# Substitutions in an antibody Fv modelled against Neorickettsia ribosomal protein uL5

The target was large ribosomal subunit protein uL5 from Neorickettsia, or possibly one domain of it: MLESEYHKSALARVMKEVGVDSPVKAPRFEKVCLSVGLGGASSDSKLLASAVEDLSLIAGQKAVVTVAKKSISSFKLRKGFPVGCRVTLRKRRMFDFINRLLYMALPDQKDFKGFTMRNFDGHGNMAFGLTEHIVFPEVDFDKTYRIIGMNVVVVTTASTDQLARILLSCYGFPFRD

The starting binder was an antibody Fv: VH: QVQLQESGPGLVAPSQSLSITCTVSGFSLTNYIVNWVRQPPGKGLEWLGMIFRRGRTVYNSALKSRLSISKDNSKSQVFLKMNSLHTDDTARYYCARDTFSGGMYWGQGTTVTVSS VL: DIVLTQSPASLSASVGETVTITCRASGNISNFLAWYQQKQGKSPQLLVYYASRLADGVPSRFSGSGSGTQYSLKINSLQPDDFGSYYCQHYYTPISTFGGGTKLEIK

The predicted pose of the binder on its target:
């Protein structure tokens, strides 16, 4: 996020809700990790190339191919074989993605009614999946090779899930419970 | 080929309702967001609202109480309804498929005049 | 709602010149800004999205730049076909707005 009135306002809300008197004491966003897993389907080089391109459009930076770290017998994959792609967003690009997620993608997500505490990992990080990457309008249905799912992990500096929920709520993440 | 075509009433009396239909071809409404925009004669563009792939809508704050956007995916049609018309609602009305990724298509627009 | 202020409201220039049109937002829009060209009697056409990315088929003599609250559209080496009206639009929040427009006239 740029140093804008939106960020300053959200940070002030976080400080108030958490009960700290300094920005450095407040929980903050560290990074957002986006990933697409293709498994054995990554042998289709057109699918892999399209996934990399589409994820790069969503992220606003070039995604990298992920490779198998171990042999996967069910897919007949060797160590080092491509299995998907990923990108890690920090600082401005992270906040730009968060805005697109909240305002454009989530309203278009099937059956989405808000996040719950089940989305948290116990350590202040939230993860969820998007079944169709075309919820991001940057992905043109006519140009994409295939509709694919993607995973989102929001990593924070919060020490607990409760603090992370406060942080995310103050930045506009919708919660159901 | 992607096309959008607006069809409206042309002339409408004040206090009545406006209904405009946007008929699309070359793509499915289940895959794209559609926007509504108007342009009064000699004036700039005014965003009215949009309808998401799954039917959720967002509206211009000043017009929200009078606007309704809906669609029928099977008929490839998007609908704009505006109640309680004023003469200031005279404009050319557009629908547009907007991806903000270089692939934007507008209809030709339809002129609506609000006059007694 | 975020208000976009375009300047100048009108501009005259000769073929071959370079012109710059500006768009100022009342709040941060984080590069979620598009530029449109509209010729007389025609529908608007997208030129630039995400502040600096050219839409498909747009000549490279068009370029967008800016960040935060201040954005620009630059047209190098004006052609006769470039005259018309230009609009910026933000899509940072769910509710979008357009700038007031800039009329570009070729001398």
């Amino acid at each position: 996020m740029l140093e804008s009135e939106y960020h300053k306002s959200a940070l002030a809300r976080v400080m108030k809700e958490v009960g700290v008197d300094s920005p450095v004491k407040a929980p903050r966003f560290e990074k957002v990790c986006l990933s697409v897993g293709l498994g054995g389907a990554s042998s289709d080089s057109k699918l892999l190339a399209s996934a990399v391109e589409d994820l790069s459009l969503i992220a606003g930076q070039k995604a990298v191919v992920t490779v198998a770290k171990k042999s996967i017998s069910s897919f007949k994959l060797r160590k080092g074989f491509p299995v998907g792609c990923r990108v890690t967003l920090r600082k401005r690009r992270m906040f730009d993605f968060i805005n697109r997620l909240l305002y454009m993608a989530l309203p278009d997500q099937k059956d989405f009614k808000g996040f719950t505490m089940r989305n948290f990992d116990g350590h202040g990080n939230m993860a969820f999946g998007l079944t169709e990457h075309i919820v991001f309008p940057e992905v043109d249905f006519d140009k994409t090779y295939r509709i694919i799912g993607m995973n989102v992990v929001v990593v924070t500096t919060a020490s607990t899930d409760q603090l992370a929920r406060i942080l995310l709520s103050c930045y506009g993440f919708p919660f159901r419970d | 080929q992607v096309q959008l075509q607006e069809s409206g009433p042309g002339l409408v009396a004040p206090s009545q309702s406006l209904s405009i239909t946007c008929t699309v071809s070359g793509f499915s409404l289940t895959n794209y967001i559609v926007n509504w925009v108007r342009q009064p004669p000699g004036k700039g563009l005014e965003w009215l609202g949009m309808i998401f792939r799954r039917g959720r809508t967002v509206y211009n704050s000043a017009l929200k109480s009078r606007l309704s956007i809906s669609k029928d995916n099977s008929k490839s049609q998007v609908f704009l309804k505006m109640n309680s018309l004023h003469t200031d609602d005279t404009a050319r009305y557009y629908c547009a498929r907007d991806t903000f990724s270089g692939g934007m298509y507008w209809g030709q627009g339809t002129t609506v005049t609000v006059s007694s | 709602d975020i208000v976009l202020t375009q300047s100048p409201a009108s501009l005259s220039a000769s073929v071959g010149e370079t012109v710059t049109i500006t768009c100022r937002a009342s709040g941060n829009i984080s590069n979620f800004l598009a530029w449109y060209q509209q010729k007389q009697g025609k529908s608007p056409q997208l030129l630039v999205y995400y502040a600096s990315r050219l839409a498909d088929g747009v000549p490279s003599r068009f370029s967008g730049s800016g960040s935060g609250t201040q954005y620009s559209l630059k047209i190098n080496s004006l052609q006769p076909d470039d005259f018309g009206s230009y609009y910026c639009q933000h899509y940072y929040t769910p509710i979008s707005t357009f700038g007031g427009g800039t009329k570009l006239e070729i001398k």

The site combined a largely helical stretch of the target, including D96, N99, R100, Y103, M104, P107 and D108, with a more acidic segment running from P137 through D140, F141 and D142 to K143. The light chain lay mainly against the earlier residues of the helical stretch, while the heavy chain reached from M104 across to the acidic segment.

Binder residues are labelled heavy or light and numbered sequentially along each chain, without an antibody numbering scheme; all other residues are the target's. Each trial made a substitution in the best design so far, called the reference, and was compared with it. All structures and outcomes here were predicted computationally, and none was tested by experiment.

## Trial 1: heavy R56Y

Heavy R56Y, in CDR-H2, was computed to be favorable and became part of the reference. The arginine had packed against target P107, and the tyrosine did the same. Proline offers a nonpolar ring and no charge for an arginine to pair with, so a neutral neighbor may have suited it better, although the contacts alone did not explain the gain.

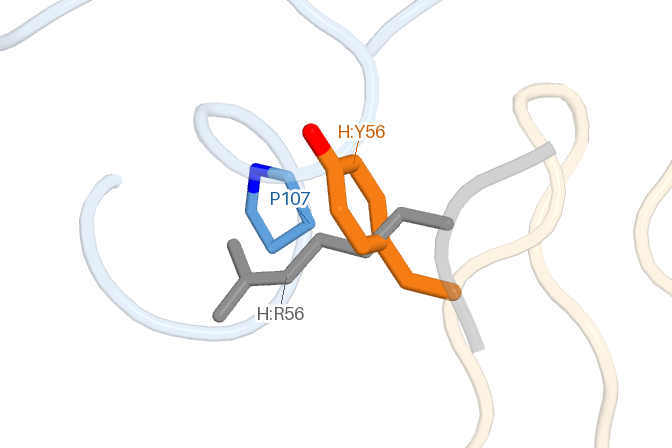
Heavy R56Y beside target P107, with the old side chain in gray, the new one in orange and target residues in blue. In every panel, a dashed line is a polar contact in that particular model; the text goes by what most predictions agree on, which may be fewer bonds.

## Trial 2: heavy R97Q

Replacing heavy R97 with glutamine, at the base of CDR-H3, was computed to be strongly unfavorable. The arginine had formed a salt bridge with target D142, and with glutamine the Fv could no longer be placed on the target with confidence. Glutamine is shorter and uncharged, so the likely reading was that this ion pair helped anchor the whole complex. The reference kept its arginine.

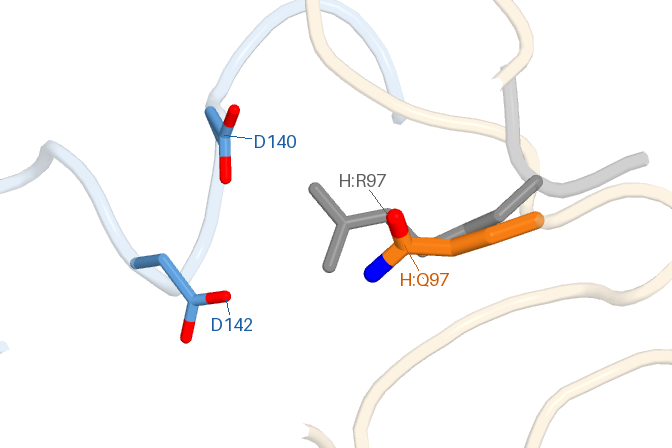
Heavy R97Q with target D140 and D142.

## Trial 3: heavy G103S

At heavy position 103 in CDR-H3, the substitution G103S was computed to be favorable and was carried forward. The glycine had only grazed target K143, and the serine made similarly faint contact with D140 and K143. Such marginal contacts hardly accounted for the result. Serine permits fewer backbone conformations than glycine, so it may have steadied the loop.

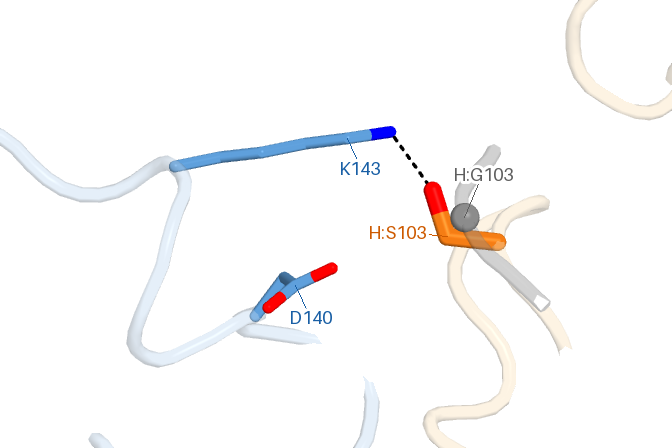
Heavy G103S near target D140 and K143.

## Trial 4: light P94L

Light P94L, in CDR-L3, was computed to be unfavorable, and the proline stayed. Both side chains packed on target Y103. Nearby, light Y92 gained a hydrogen bond to target D96, while light F32 lost its packing on that residue. Since leucine still supplied a nonpolar contact, the cost plausibly came from losing the backbone restraint that proline imposes.

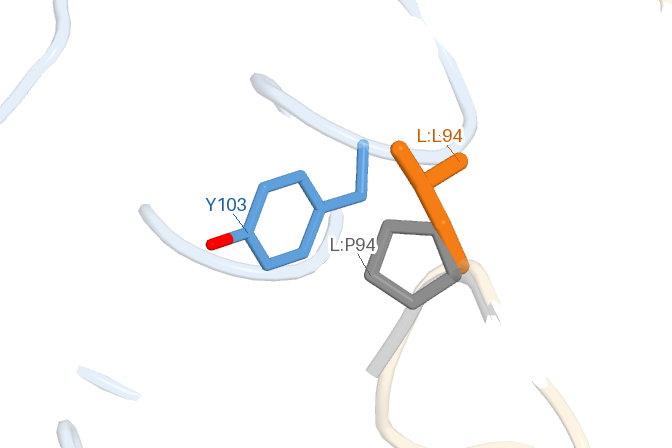
Light P94L next to target Y103.

## Trial 5: heavy Y32R

An arginine in CDR-H1, heavy Y32R, was computed to be unfavorable and was not kept. The tyrosine had hydrogen-bonded to target D140 and D142, including the D142 backbone, and packed along D140, F141 and D142. Arginine replaced all this with salt bridges to the two aspartates, and some light-chain contacts around target D96 and N99 shifted too. Matching the charge of this patch was apparently worth less than a ring that could pack against it while donating a hydrogen bond.

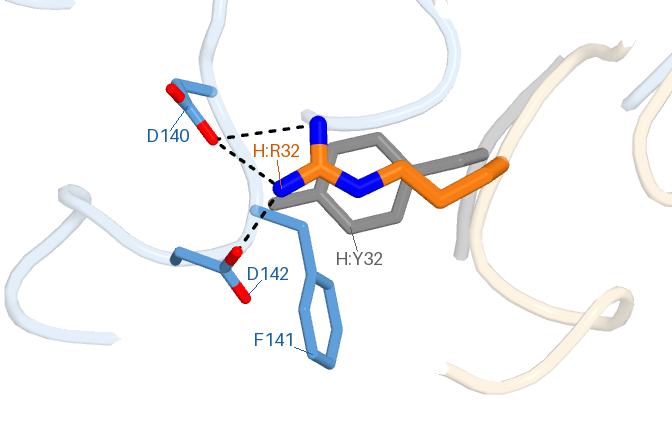
Heavy Y32R with target D140, F141 and D142.

## Trial 6: light R53I

The substitution light R53I, in CDR-L2, was computed to be essentially neutral, leaving the reference unchanged. The arginine had just brushed target L57, and the isoleucine made no persistent contact. A nonpolar side chain might suit a leucine partner, but this shorter one seemed to sit too far away to matter.

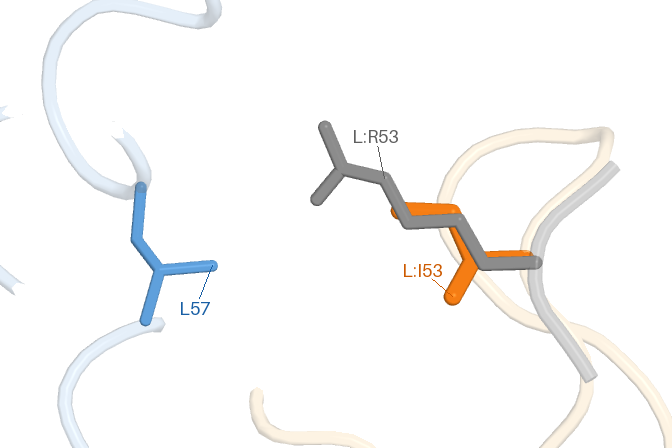
Light R53I and target L57.

## Trial 7: light S96F

Light S96F, in CDR-L3, was computed to be favorable and joined heavy R56Y and G103S in the reference. The serine had made no lasting contact, whereas the phenylalanine packed on target M104. Methionine's flexible, sulfur-containing side chain fits well against aromatic rings, and covering more of it probably explained the gain.

The surrounding contacts also adjusted. Light S30 took over from light F32 in packing on target D96. Light Y92 now hydrogen-bonded to N99 through its side chain instead of its backbone, and its backbone bonded to R100.

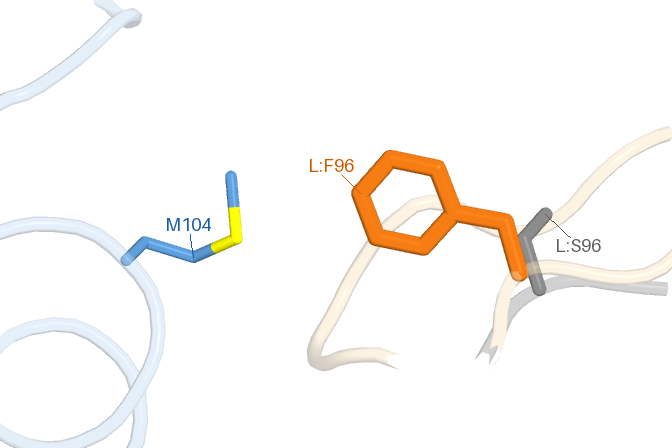
Light S96F beside target M104.

## Trial 8: heavy I33H

Histidine in CDR-H1, introduced by heavy I33H, was computed to be unfavorable, so isoleucine was retained. Either residue made only glancing contact with target M104, D108 and P137. The visible losses lay in the light chain, where S30 stopped packing on target D96 and Y92 on R100. A polar ring may have fitted poorly beside methionine and proline, but the local contacts gave no clear explanation.

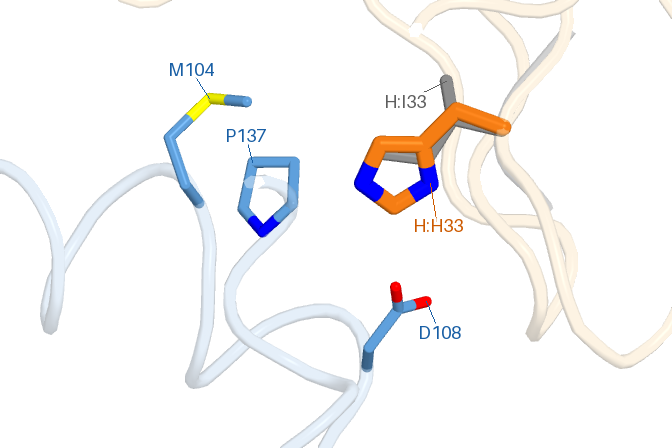
Heavy I33H among target M104, D108 and P137.

## Trial 9: heavy F52S

Shrinking a CDR-H2 side chain with heavy F52S was computed to be unfavorable, and the reference stood. The phenylalanine had packed across target M104, P107 and D108. Serine gave up that packing for a hydrogen bond to D108, and the neighboring heavy R53 lost its backbone hydrogen bond to the same aspartate. The new polar contact seemed a poor exchange for covering a largely nonpolar surface.

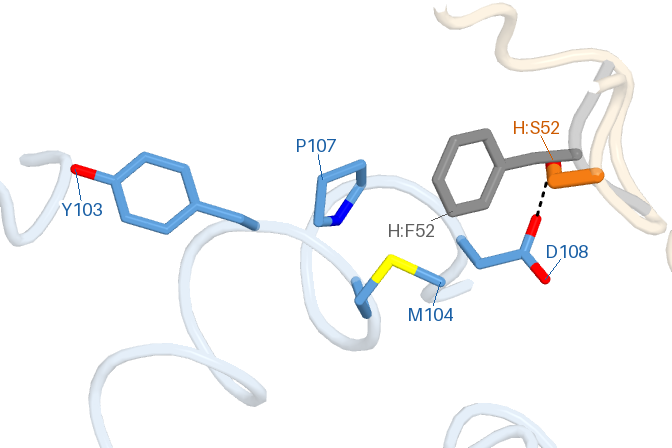
Heavy F52S with target Y103, M104, P107 and D108.

## Trial 10: heavy M50Y

Heavy M50Y, also in CDR-H2, was computed to be unfavorable and was set aside. Tyrosine packed on target M104 as the methionine had. Heavy T99 gained packing on target D140, but light Y92 lost its packing and backbone hydrogen bond to R100, and light S30 came away from D96. With heavy F52 and light F96 already around M104, another rigid ring may have crowded a space that methionine could adapt to.

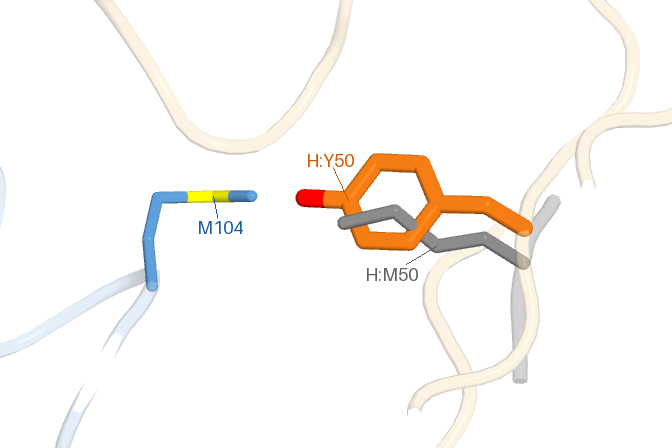
Heavy M50Y against target M104.

## Trial 11: light D56F

No appreciable change was computed for light D56F, in CDR-L2, and the aspartate remained in the reference. It had formed a salt bridge with target K143, while the phenylalanine found no stable partner. Unlike the pair between heavy R97 and target D142, this one appeared dispensable, perhaps because an ion pair at the rim of an interface competes with water and contributes little.

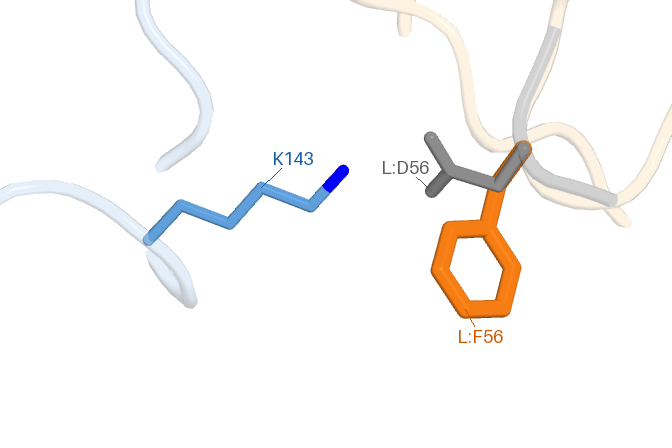
Light D56F near target K143.

## Trial 12: heavy R54L

The CDR-H2 substitution heavy R54L was computed to be about neutral and was not adopted. Leucine preserved both the backbone hydrogen bond to target D108 and the packing on D108 and K110. This suggested that the position worked through its main chain and the aliphatic part of its side chain, with little need for a positive charge.

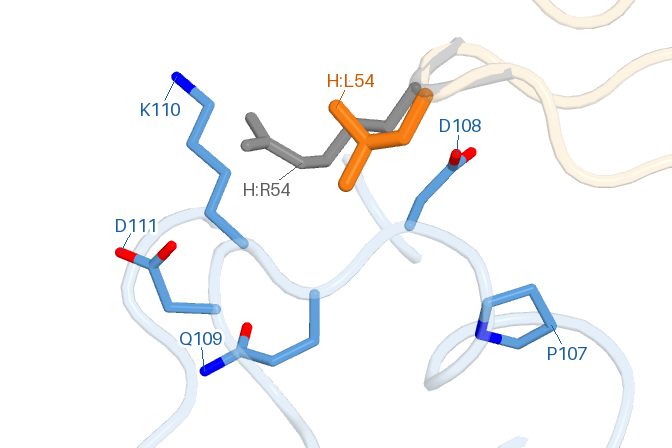
Heavy R54L alongside target residues P107 to D111.

## Trial 13: heavy F52I

With heavy F52I, the outcome was computed to be unfavorable, and phenylalanine was kept. Isoleucine still packed on target P107 and D108 but no longer on M104. Heavy R53 lost its backbone hydrogen bond to D108 and heavy S101 its hydrogen bonds to D140 and K143, despite new packing by heavy I33 on P137 and heavy T99 on D140. Being nonpolar was evidently not enough; the reach and flat face of the ring probably mattered too.

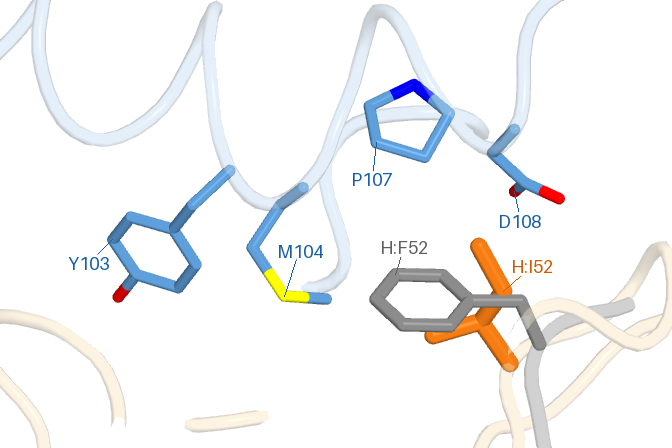
Heavy F52I with target Y103, M104, P107 and D108.

## Trial 14: heavy Y56Q

Heavy Y56Q was computed to make little difference, so the tyrosine stayed. Glutamine packed on target P107, as tyrosine and arginine had before it. This put the first trial in a new light: an aromatic ring did not seem necessary, and the earlier gain more likely came from removing the arginine's charge or length.

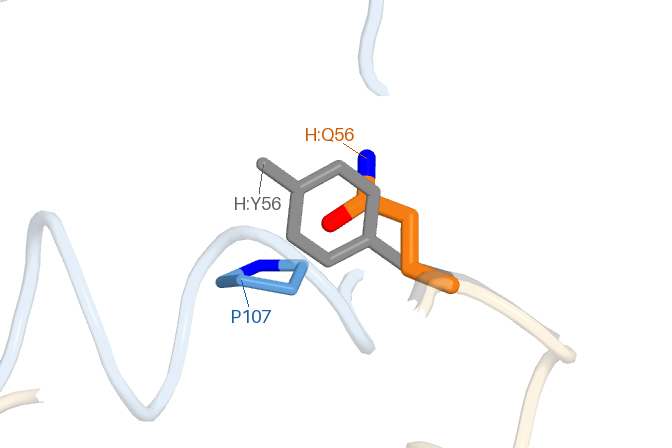
Heavy Y56Q beside target P107.

## Trial 15: light P94T

Threonine in CDR-L3, through light P94T, was computed to be unfavorable and was discarded. In the reference, which now carried light F96, the proline packed on target M104; threonine packed on Y103 instead. Light Y92 lost its hydrogen bond to N99, and contacts around target D96 and D140 changed hands. As with leucine, the effects spread beyond the substituted residue, consistent with proline holding the loop in shape.

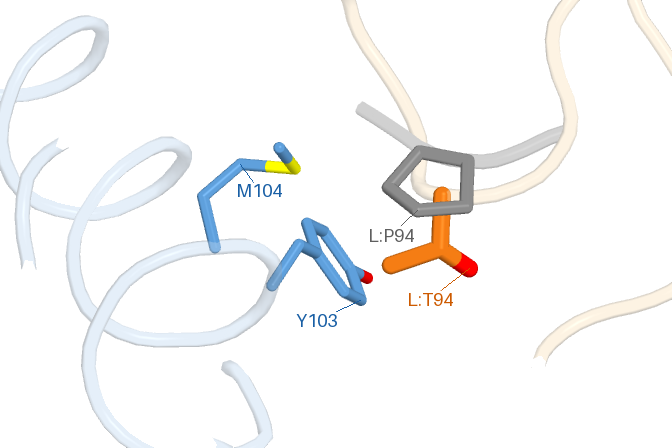
Light P94T with target Y103 and M104.

## Trial 16: heavy F52N

Heavy F52N was computed to be unfavorable, and the reference was unaltered. Asparagine hydrogen-bonded to target D108 and the backbone of P107 and still packed on D108, but it lost the packing on M104 and P107. Light-chain contacts with D96 and R100 were lost as well. Serine, isoleucine and asparagine had all let go of M104, which pointed to that contact as an important part of the phenylalanine's role.

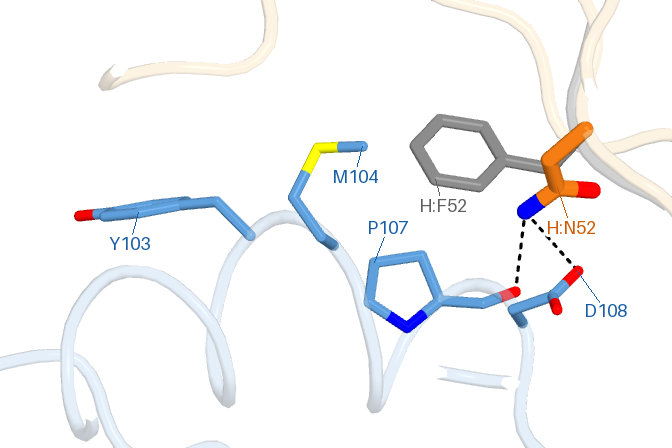
Heavy F52N with target Y103, M104, P107 and D108.

## Trial 17: light P94V

The substitution light P94V was computed to be unfavorable, leaving proline in place. Like threonine, valine packed on target Y103 instead of M104. Light S30 lost its packing on D96, while light Y92 lost its backbone hydrogen bond to R100 and bonded to N99 through its backbone instead of its side chain. Because nonpolar and polar replacements alike had fallen short, proline's ring and constrained backbone were the likeliest reason for the preference.

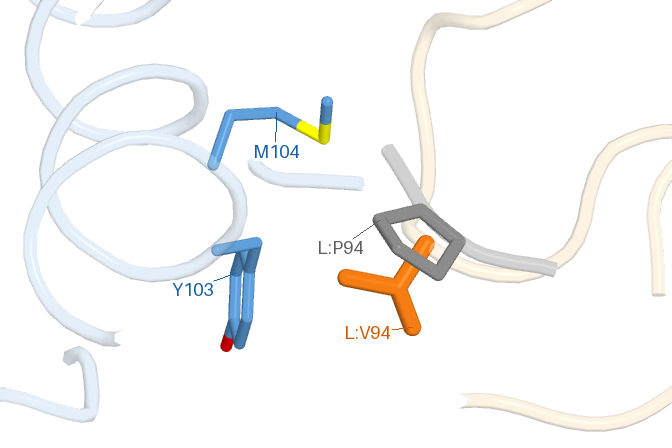
Light P94V with target Y103 and M104.

## The final design

The best design carried heavy R56Y, heavy G103S and light S96F: VH: QVQLQESGPGLVAPSQSLSITCTVSGFSLTNYIVNWVRQPPGKGLEWLGMIFRRGYTVYNSALKSRLSISKDNSKSQVFLKMNSLHTDDTARYYCARDTFSGSMYWGQGTTVTVSS VL: DIVLTQSPASLSASVGETVTITCRASGNISNFLAWYQQKQGKSPQLLVYYASRLADGVPSRFSGSGSGTQYSLKINSLQPDDFGSYYCQHYYTPIFTFGGGTKLEIK

Together, these substitutions were computed to be strongly favorable relative to the starting Fv, and the interface was predicted with confidence.

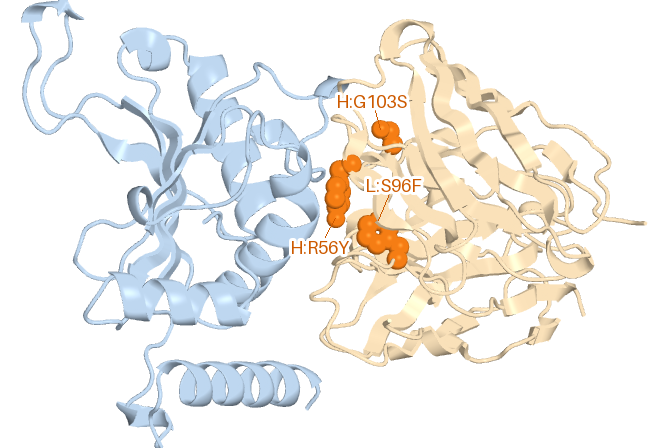
The whole final complex, with the target in pale blue, the binder in pale orange and side chains that differ from the start as orange spheres.

## What this target wants from a binder

The predictions favored close nonpolar packing around target M104 and P107. That meant phenylalanine at heavy 52 and light 96, a flexible methionine at heavy 50, proline at light 94, and isoleucine over histidine at heavy 33. Beside P107, an uncharged tyrosine or glutamine served at heavy 56.

At the acidic segment, they favored arginine at heavy 97 to pair with target D142, tyrosine at heavy 32 to pack and hydrogen-bond along D140 to D142, and serine over glycine at heavy 103. Heavy R53, paired with target D108, and light Y92, lying against D96, N99 and R100, also featured in the modelled interface, but neither was varied.

Heavy 54, light 53 and light 56 each tolerated a nonpolar replacement without benefit. The changes to avoid, as predicted, were removing the charge at heavy 97 above all, followed by giving up the ring at heavy 32 or 52 even for new polar contacts, adding bulk at heavy 50, and replacing the proline at light 94.